Student: What is the target?

Tutor: A Paenibacillus protein containing a colicin E3-like ribonuclease domain.

Student: We start from a 93-residue minibinder.

Target sequence: MKTSTDWTGIPGSKYPLLMALRPTNMRNKNQRIYRDAQGYYYHKDALHSEVEVYDTRGKHLGVKTPEGDWHPKKGQDKRKTLKGII

Starting binder: SRELAEREVEILSSYLSSKKPYDAGYFKRTLERIISDTKNSKDPTLQVLYKFSESMYEDVRKGKTSLKEAVDGFKDFIESDELPELREALRSQ

Folding the sequences together gives this model.
Amino acid sequence: MKTSTDWTGIPGSKYPLLMALRPTNMRNKNQRIYRDAQGYYYHKDALHSEVEVYDTRGKHLGVKTPEGDWHPKKGQDKRKTLKGII
Amino acid sequence: SRELAEREVEILSSYLSSKKPYDAGYFKRTLERIISDTKNSKDPTLQVLYKFSESMYEDVRKGKTSLKEAVDGFKDFIESDELPELREALRSQ
């Protein structure tokens, strides 16, 4: 078994990426949405050690690691949106 | 800083047991105390509490969220598993 941090059981408030961001009063898929200074939106994934990233209009931009690096293989998924939430 | 964490638990415990959580003055003063206590804390849990409290205070002040939405969201936040150390401390009251 490979050793790695399984972030799915760790609260988003503890993710290096998210702890620097402003938590909001909103949730997507029961995950708290955080906002950066540029107005982009973020929330952890329930099933993977990943963070979904959205632009100021709620359009999905891609996936980051909990540490804040862009995911090397996962990118934009145009089916994902925060429309109707933000 | 340990004493500050215990103070926040007392403040939040009092707020959660309040008969008037939707009183605007009480909500505002509660957030002001938390913000003042936690703004410069190096404790990660208190920093998250600070950022949420400051965001909610400003959003209500600017009219970006209603008082009801802010109170409901604040209670959801402090009772959630997003701050497990704080929630555990509150249960010990």

What is the site like?

Tutor: It is rich in positive charge. The target presents S13, K14 and M19 on helices, R22, P23 and N25 on loops, and R27, R32 and Y34 on strands. All structures and binding outcomes here are computed, not measured. Each variant alters the reference, the best binder so far.

Student: Any binding penalty from L83F with E85Q?

Tutor: Yes, a predicted penalty. In a binder loop, L83 grazes target S13, while F83 makes no lasting contact. On helix 5, neutral Q85 gives up the salt bridge to target K14. That lost charge pair may matter, though either substitution could be responsible.

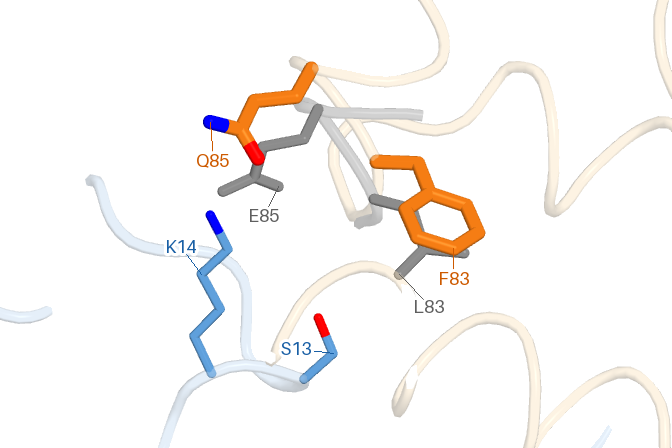
E85Q and L83F near target S13 and K14, with old side chains gray, new ones orange and target residues blue. Here and below, any dashes link polar atoms that lie close in one sampled model; some don't hold up in repeat predictions, and the text doesn't count them.

Student: How do F52R and E69D change binding?

Tutor: They erode predicted binding severely, leaving no reliable pose. In the reference, F52 on helix 3 rests against target P23, and the backbone of E69 on helix 4 hydrogen-bonds to target N25. Trading a ring for a positive charge near the target's arginines is a plausible cause.

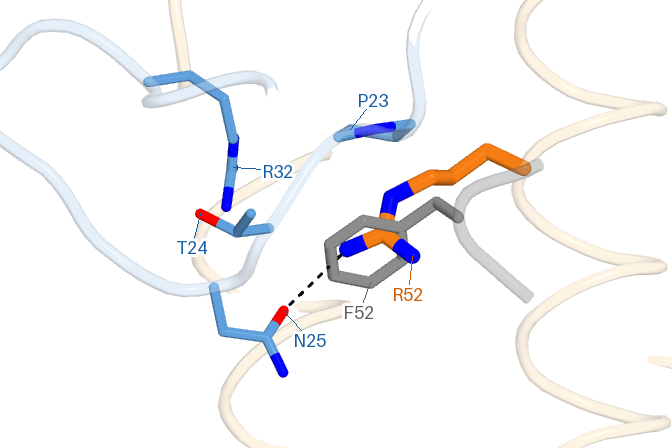
F52R with target P23, T24, N25 and R32.

Student: Do K62S and E82D reduce affinity?

Tutor: No, they raise predicted affinity, and this variant becomes the reference. Position 62 on helix 3 has no stable contact either way. In its loop, the shorter D82 keeps a backbone hydrogen bond to target S13 and a salt bridge to R32, but loses the one to R27. Binder F52 gains target T24 and N25, while E69 lets go of N25. Removing a lysine may suit this positive site, but neither substitution can take sole credit.

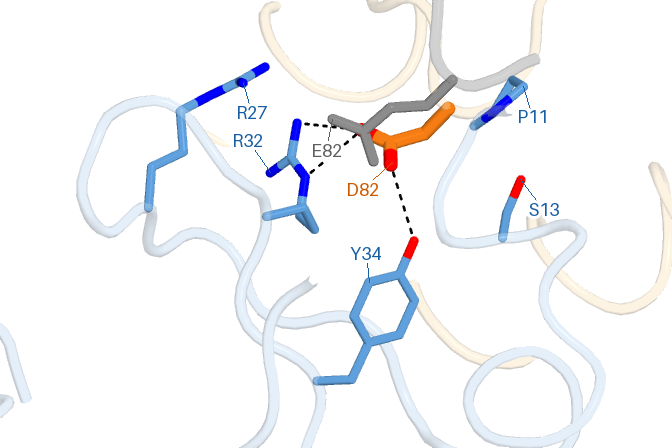
E82D with target S13, R27 and R32.

Student: Is there a penalty for D76W with D82W?

Tutor: Yes, a large predicted one, with no credible docking. D76 on helix 4 pairs with target R27 and R32, and D82 also pairs with R32. Bulky, neutral tryptophans cannot make those salt bridges, which probably anchor the binder.

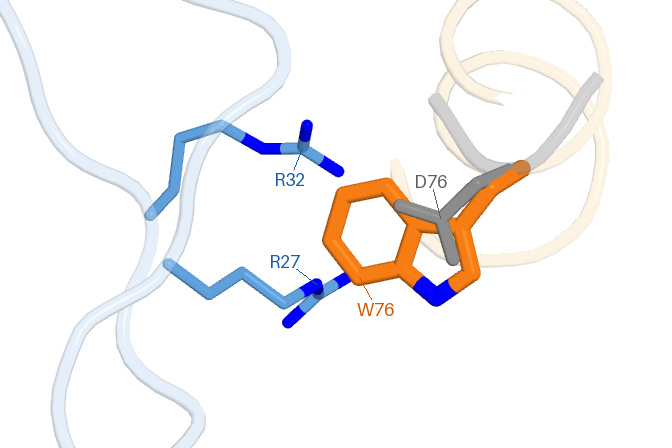
D76W, overlaid on the reference pose, with target R27 and R32.

Student: What does T65E do to binding?

Tutor: It boosts predicted binding and joins the reference. Loop residue T65 only brushes target N25, whereas the longer glutamate hydrogen-bonds to it. Binder S55 gains packing and a hydrogen bond with target P23. F52 shifts from target T24 and N25 to R32, which binder F77 releases. The added reach and negative charge both seem to suit the site.

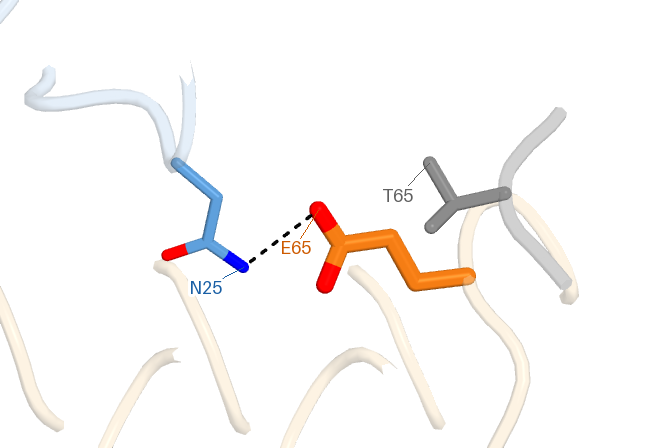
T65E with target N25.

Student: Do P44F and S80F lower affinity?

Tutor: Yes, predicted affinity falls. On helix 3, P44 skims target M19, while F44 lies against S13, K14 and M19. Loop residue S80 skims target R27 and R32, while F80 rests on R27 and N30. The added packing doesn't explain the loss, though these mostly polar neighbours may be poor partners for phenylalanine.

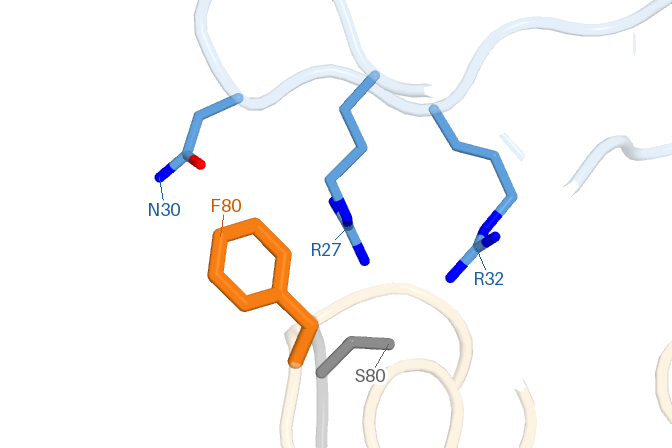
S80F with target R27, N30 and R32.

Student: Any penalty from V48Y?

Tutor: None predicted, and no bonus either, so V48 stays. This helix 3 valine contacts target S13. Tyrosine also reaches P23 and Y34, hydrogen-bonding to the latter. However, binder S55 loses its hydrogen bonds to target R22 and P23, so gains and losses may cancel.

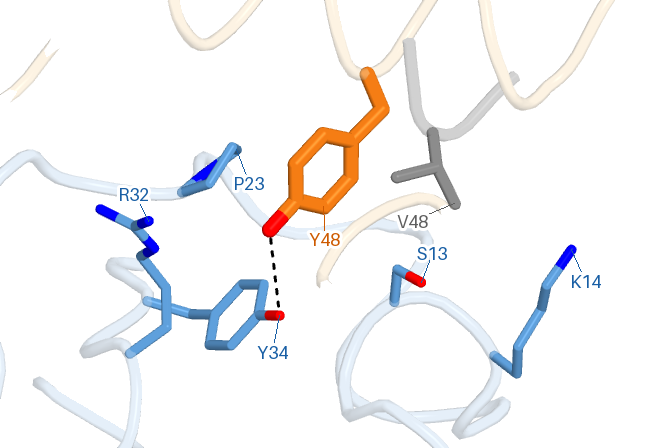
V48Y with target S13, P23 and Y34.

Student: How does binding respond to S55Q with S80E?

Tutor: It weakens sharply in the prediction. S55 on helix 3 nestles against target R22 and P23, hydrogen-bonding to both, while Q55 keeps only packing on R22. E80 finds no steady partner. Target R22 swaps its salt bridge from binder D59 to E54, and F52 loses target R32. Glutamine may be too long for this spot.

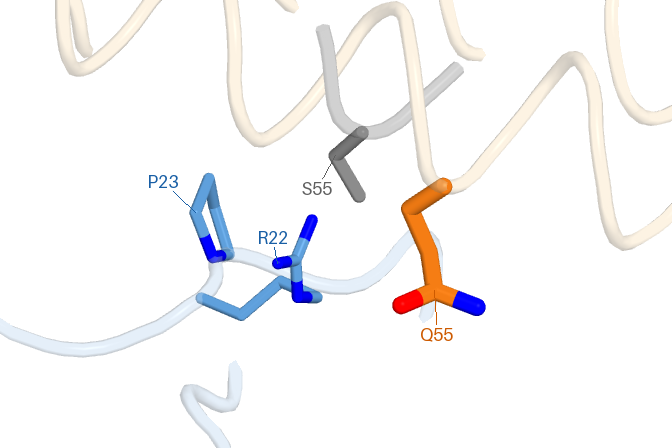
S55Q with target R22 and P23.

Student: Do K64N and D82I reduce affinity?

Tutor: Yes, predicted affinity drops steeply, and no dependable pose emerges. Loop residue K64 sits near target R22 and R35, so removing its like charge ought to ease repulsion. Isoleucine, though, cannot replace the salt bridges D82 makes to target R27 and R32 in the current reference. That makes D82I the likelier cause.

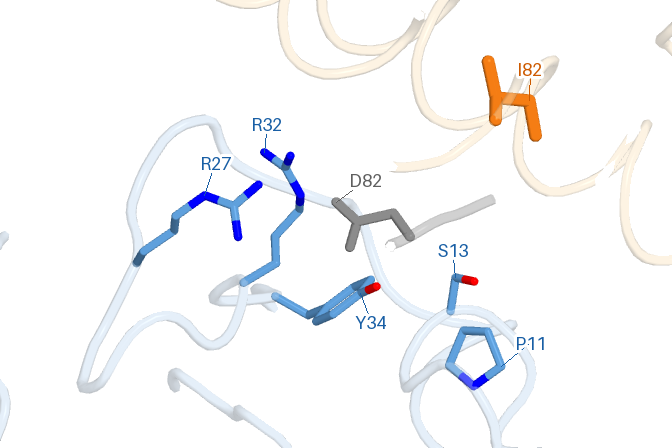
D82I, overlaid on the reference pose, with target S13, R27 and R32.

Student: Do S55R and A70E carry a penalty?

Tutor: Yes, a heavy predicted one, and the placement becomes uncertain. Arginine puts bulk and positive charge where serine fits against target R22 and P23. On helix 4, glutamate replaces an alanine that just reaches target N25. Together with the S55Q variant, this suggests limited room at 55, although both have a second substitution.

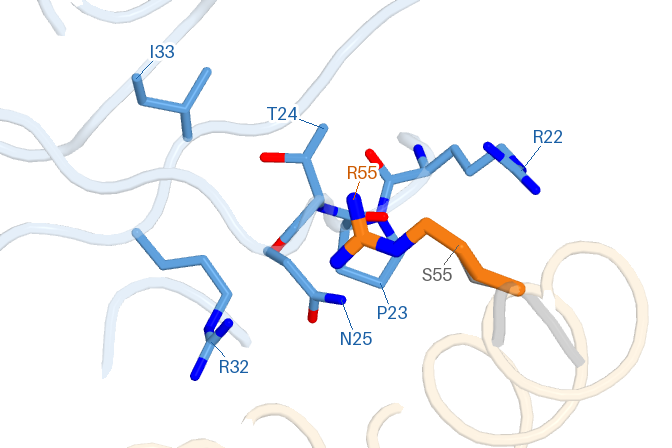
S55R, overlaid on the reference pose, with target R22 and P23.

Student: Briefly, what is the effect of G73S with F77Y?

Tutor: Predicted binding erodes badly. Both helix 4 positions go from glancing contacts to closer ones: S73 hydrogen-bonds to target N25, and Y77 presses on P23 and R32. But the pose shifts. Despite new contacts with target M19 and R22, binder K51 loses P23, F52 loses R32, and S55 loses its hydrogen bond to R22. The extra bulk may displace helix 3.

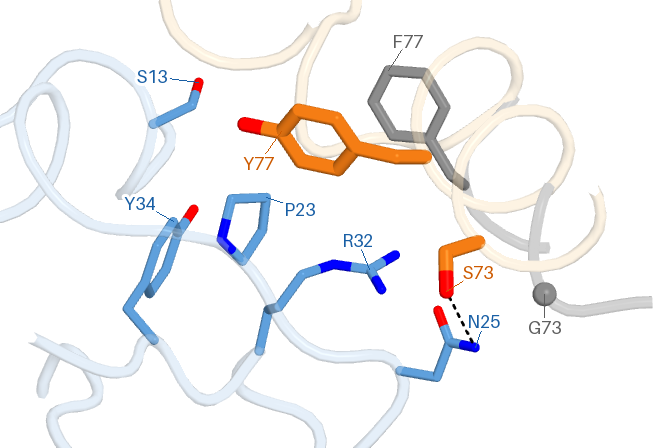
F77Y and G73S with target P23, N25 and R32.

Student: Do T45E and K51M lower affinity?

Tutor: Yes, greatly, by the prediction. Both are on helix 3. T45 hydrogen-bonds to target K14, while E45 holds no contact despite its complementary charge. K51 lies on target P23, and M51 adds A20 and R22. Other contacts appear too, but binder S55 loses both hydrogen bonds and F52 leaves target R32. The new packing apparently cannot compensate.

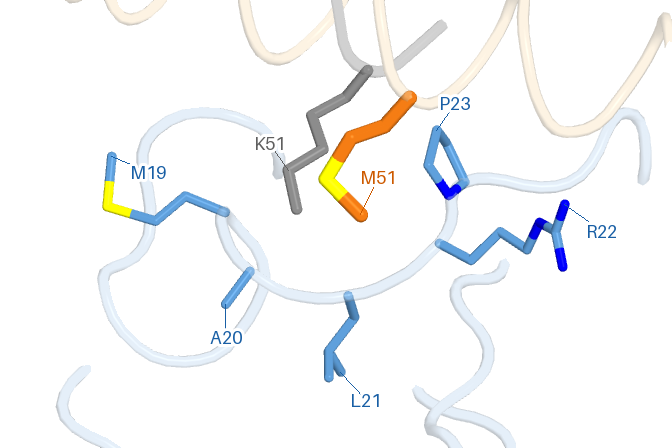
K51M with target A20, R22 and P23.

Student: Any penalty from A5G?

Tutor: Yes, one is predicted, although neither residue at this helix 1 position has a steady target contact. Binder K51, F52 and S55 each lose a contact, while F52 and F77 gain others. Glycine may loosen the helix, but the contacts offer no direct explanation.

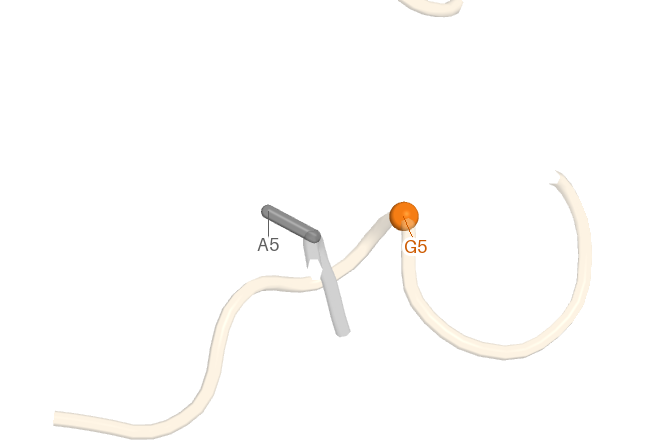
A5G, with no target residue near enough to be drawn.

Student: How do K51M and F52W change binding?

Tutor: They erode predicted binding markedly. M51 merely skirts target M19 through P23, giving up the lysine's firmer hold on P23. W52 keeps P23 but trades target R32 for N25, and binder S55 stops packing on P23. The larger ring may fit poorly, though K51M appears in both this and an earlier large loss.

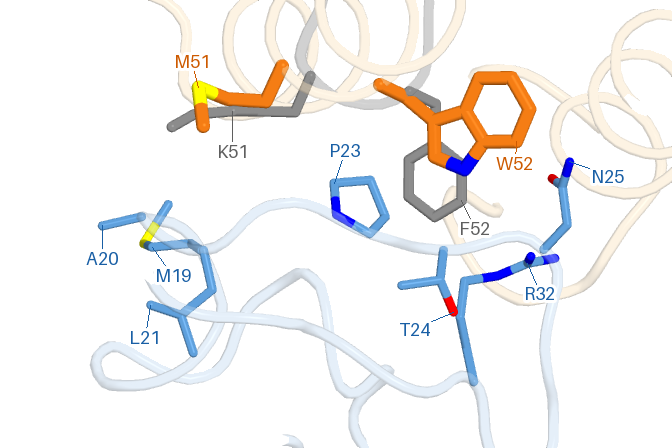
F52W and K51M with target M19, P23, N25 and R32.

Student: Does L83F alone reduce affinity?

Tutor: Yes, the predicted drop is large. Here L83 grazes target K14, while F83 settles against S13 and R32. Binder V48 loses S13, F52 moves off R32, and S55 stops packing on P23. The ring may compete with helix 3 here. It has no steady contact when paired with E85Q on the starting binder, so its cost may depend on context.

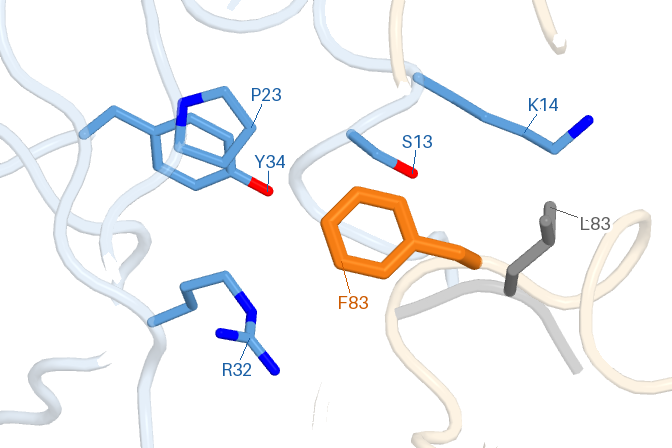
L83F with target S13, K14 and R32.

Student: Is there a penalty for V48I?

Tutor: Yes, a predicted one. Isoleucine contacts target S13 just as valine does, but binder F52 loses target R32, and S55 no longer packs on P23. Size alone cannot explain it, since tyrosine comes out about even. Perhaps isoleucine disturbs its neighbours without adding contacts in return.

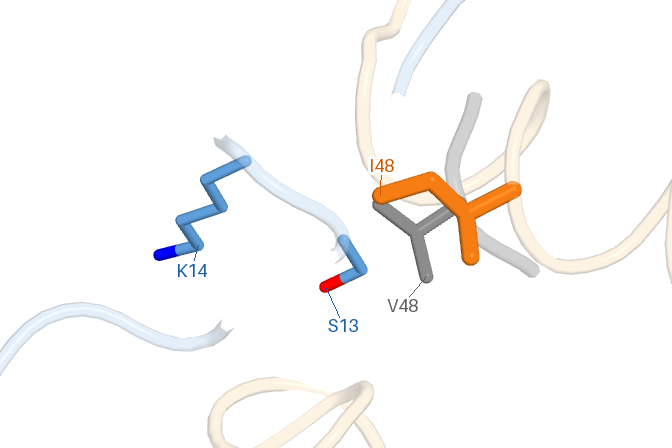
V48I with target S13 and K14.

Student: Which design is best overall?

Tutor: The one carrying K62S, T65E and E82D. It is predicted to bind far better than the starting binder, with a confidently modelled interface.

Final binder: SRELAEREVEILSSYLSSKKPYDAGYFKRTLERIISDTKNSKDPTLQVLYKFSESMYEDVRSGKESLKEAVDGFKDFIESDDLPELREALRSQ

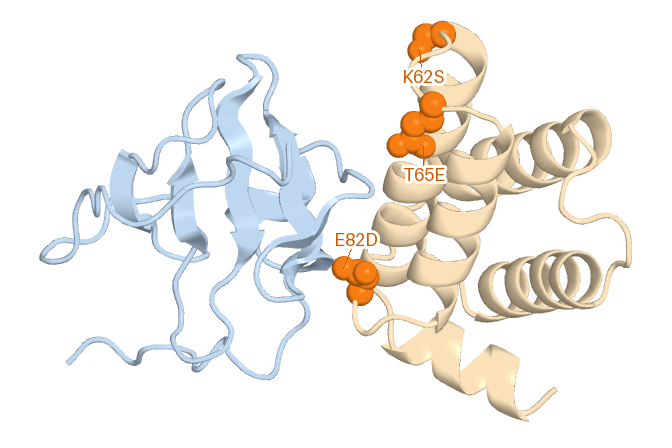
The final complex, with the target pale blue, the binder pale orange and the side chains that differ from the start as orange spheres.

Student: What does this target want from a binder?

Tutor: The predictions favor acidic side chains facing its positive ones: binder D76 and D82 against target R27 and R32, D59 against R22, and E85 against K14. They also favor a glutamate at 65 that reaches target N25.

On helix 3, they favor a small polar S55 against target R22 and P23, aromatic F52 against P23 and R32, and the chain of K51 along P23. T45 supplies a hydrogen bond to target K14, and valine suffices at 48 beside S13.

They argue against hydrophobic replacements for the central aspartates, arginine at 52, long side chains at 55, phenylalanine at 83 and glycine at 5, though several of these appear only in pairs. Extra bulk often adds contacts without improving predicted binding, especially when it disturbs F52 and S55.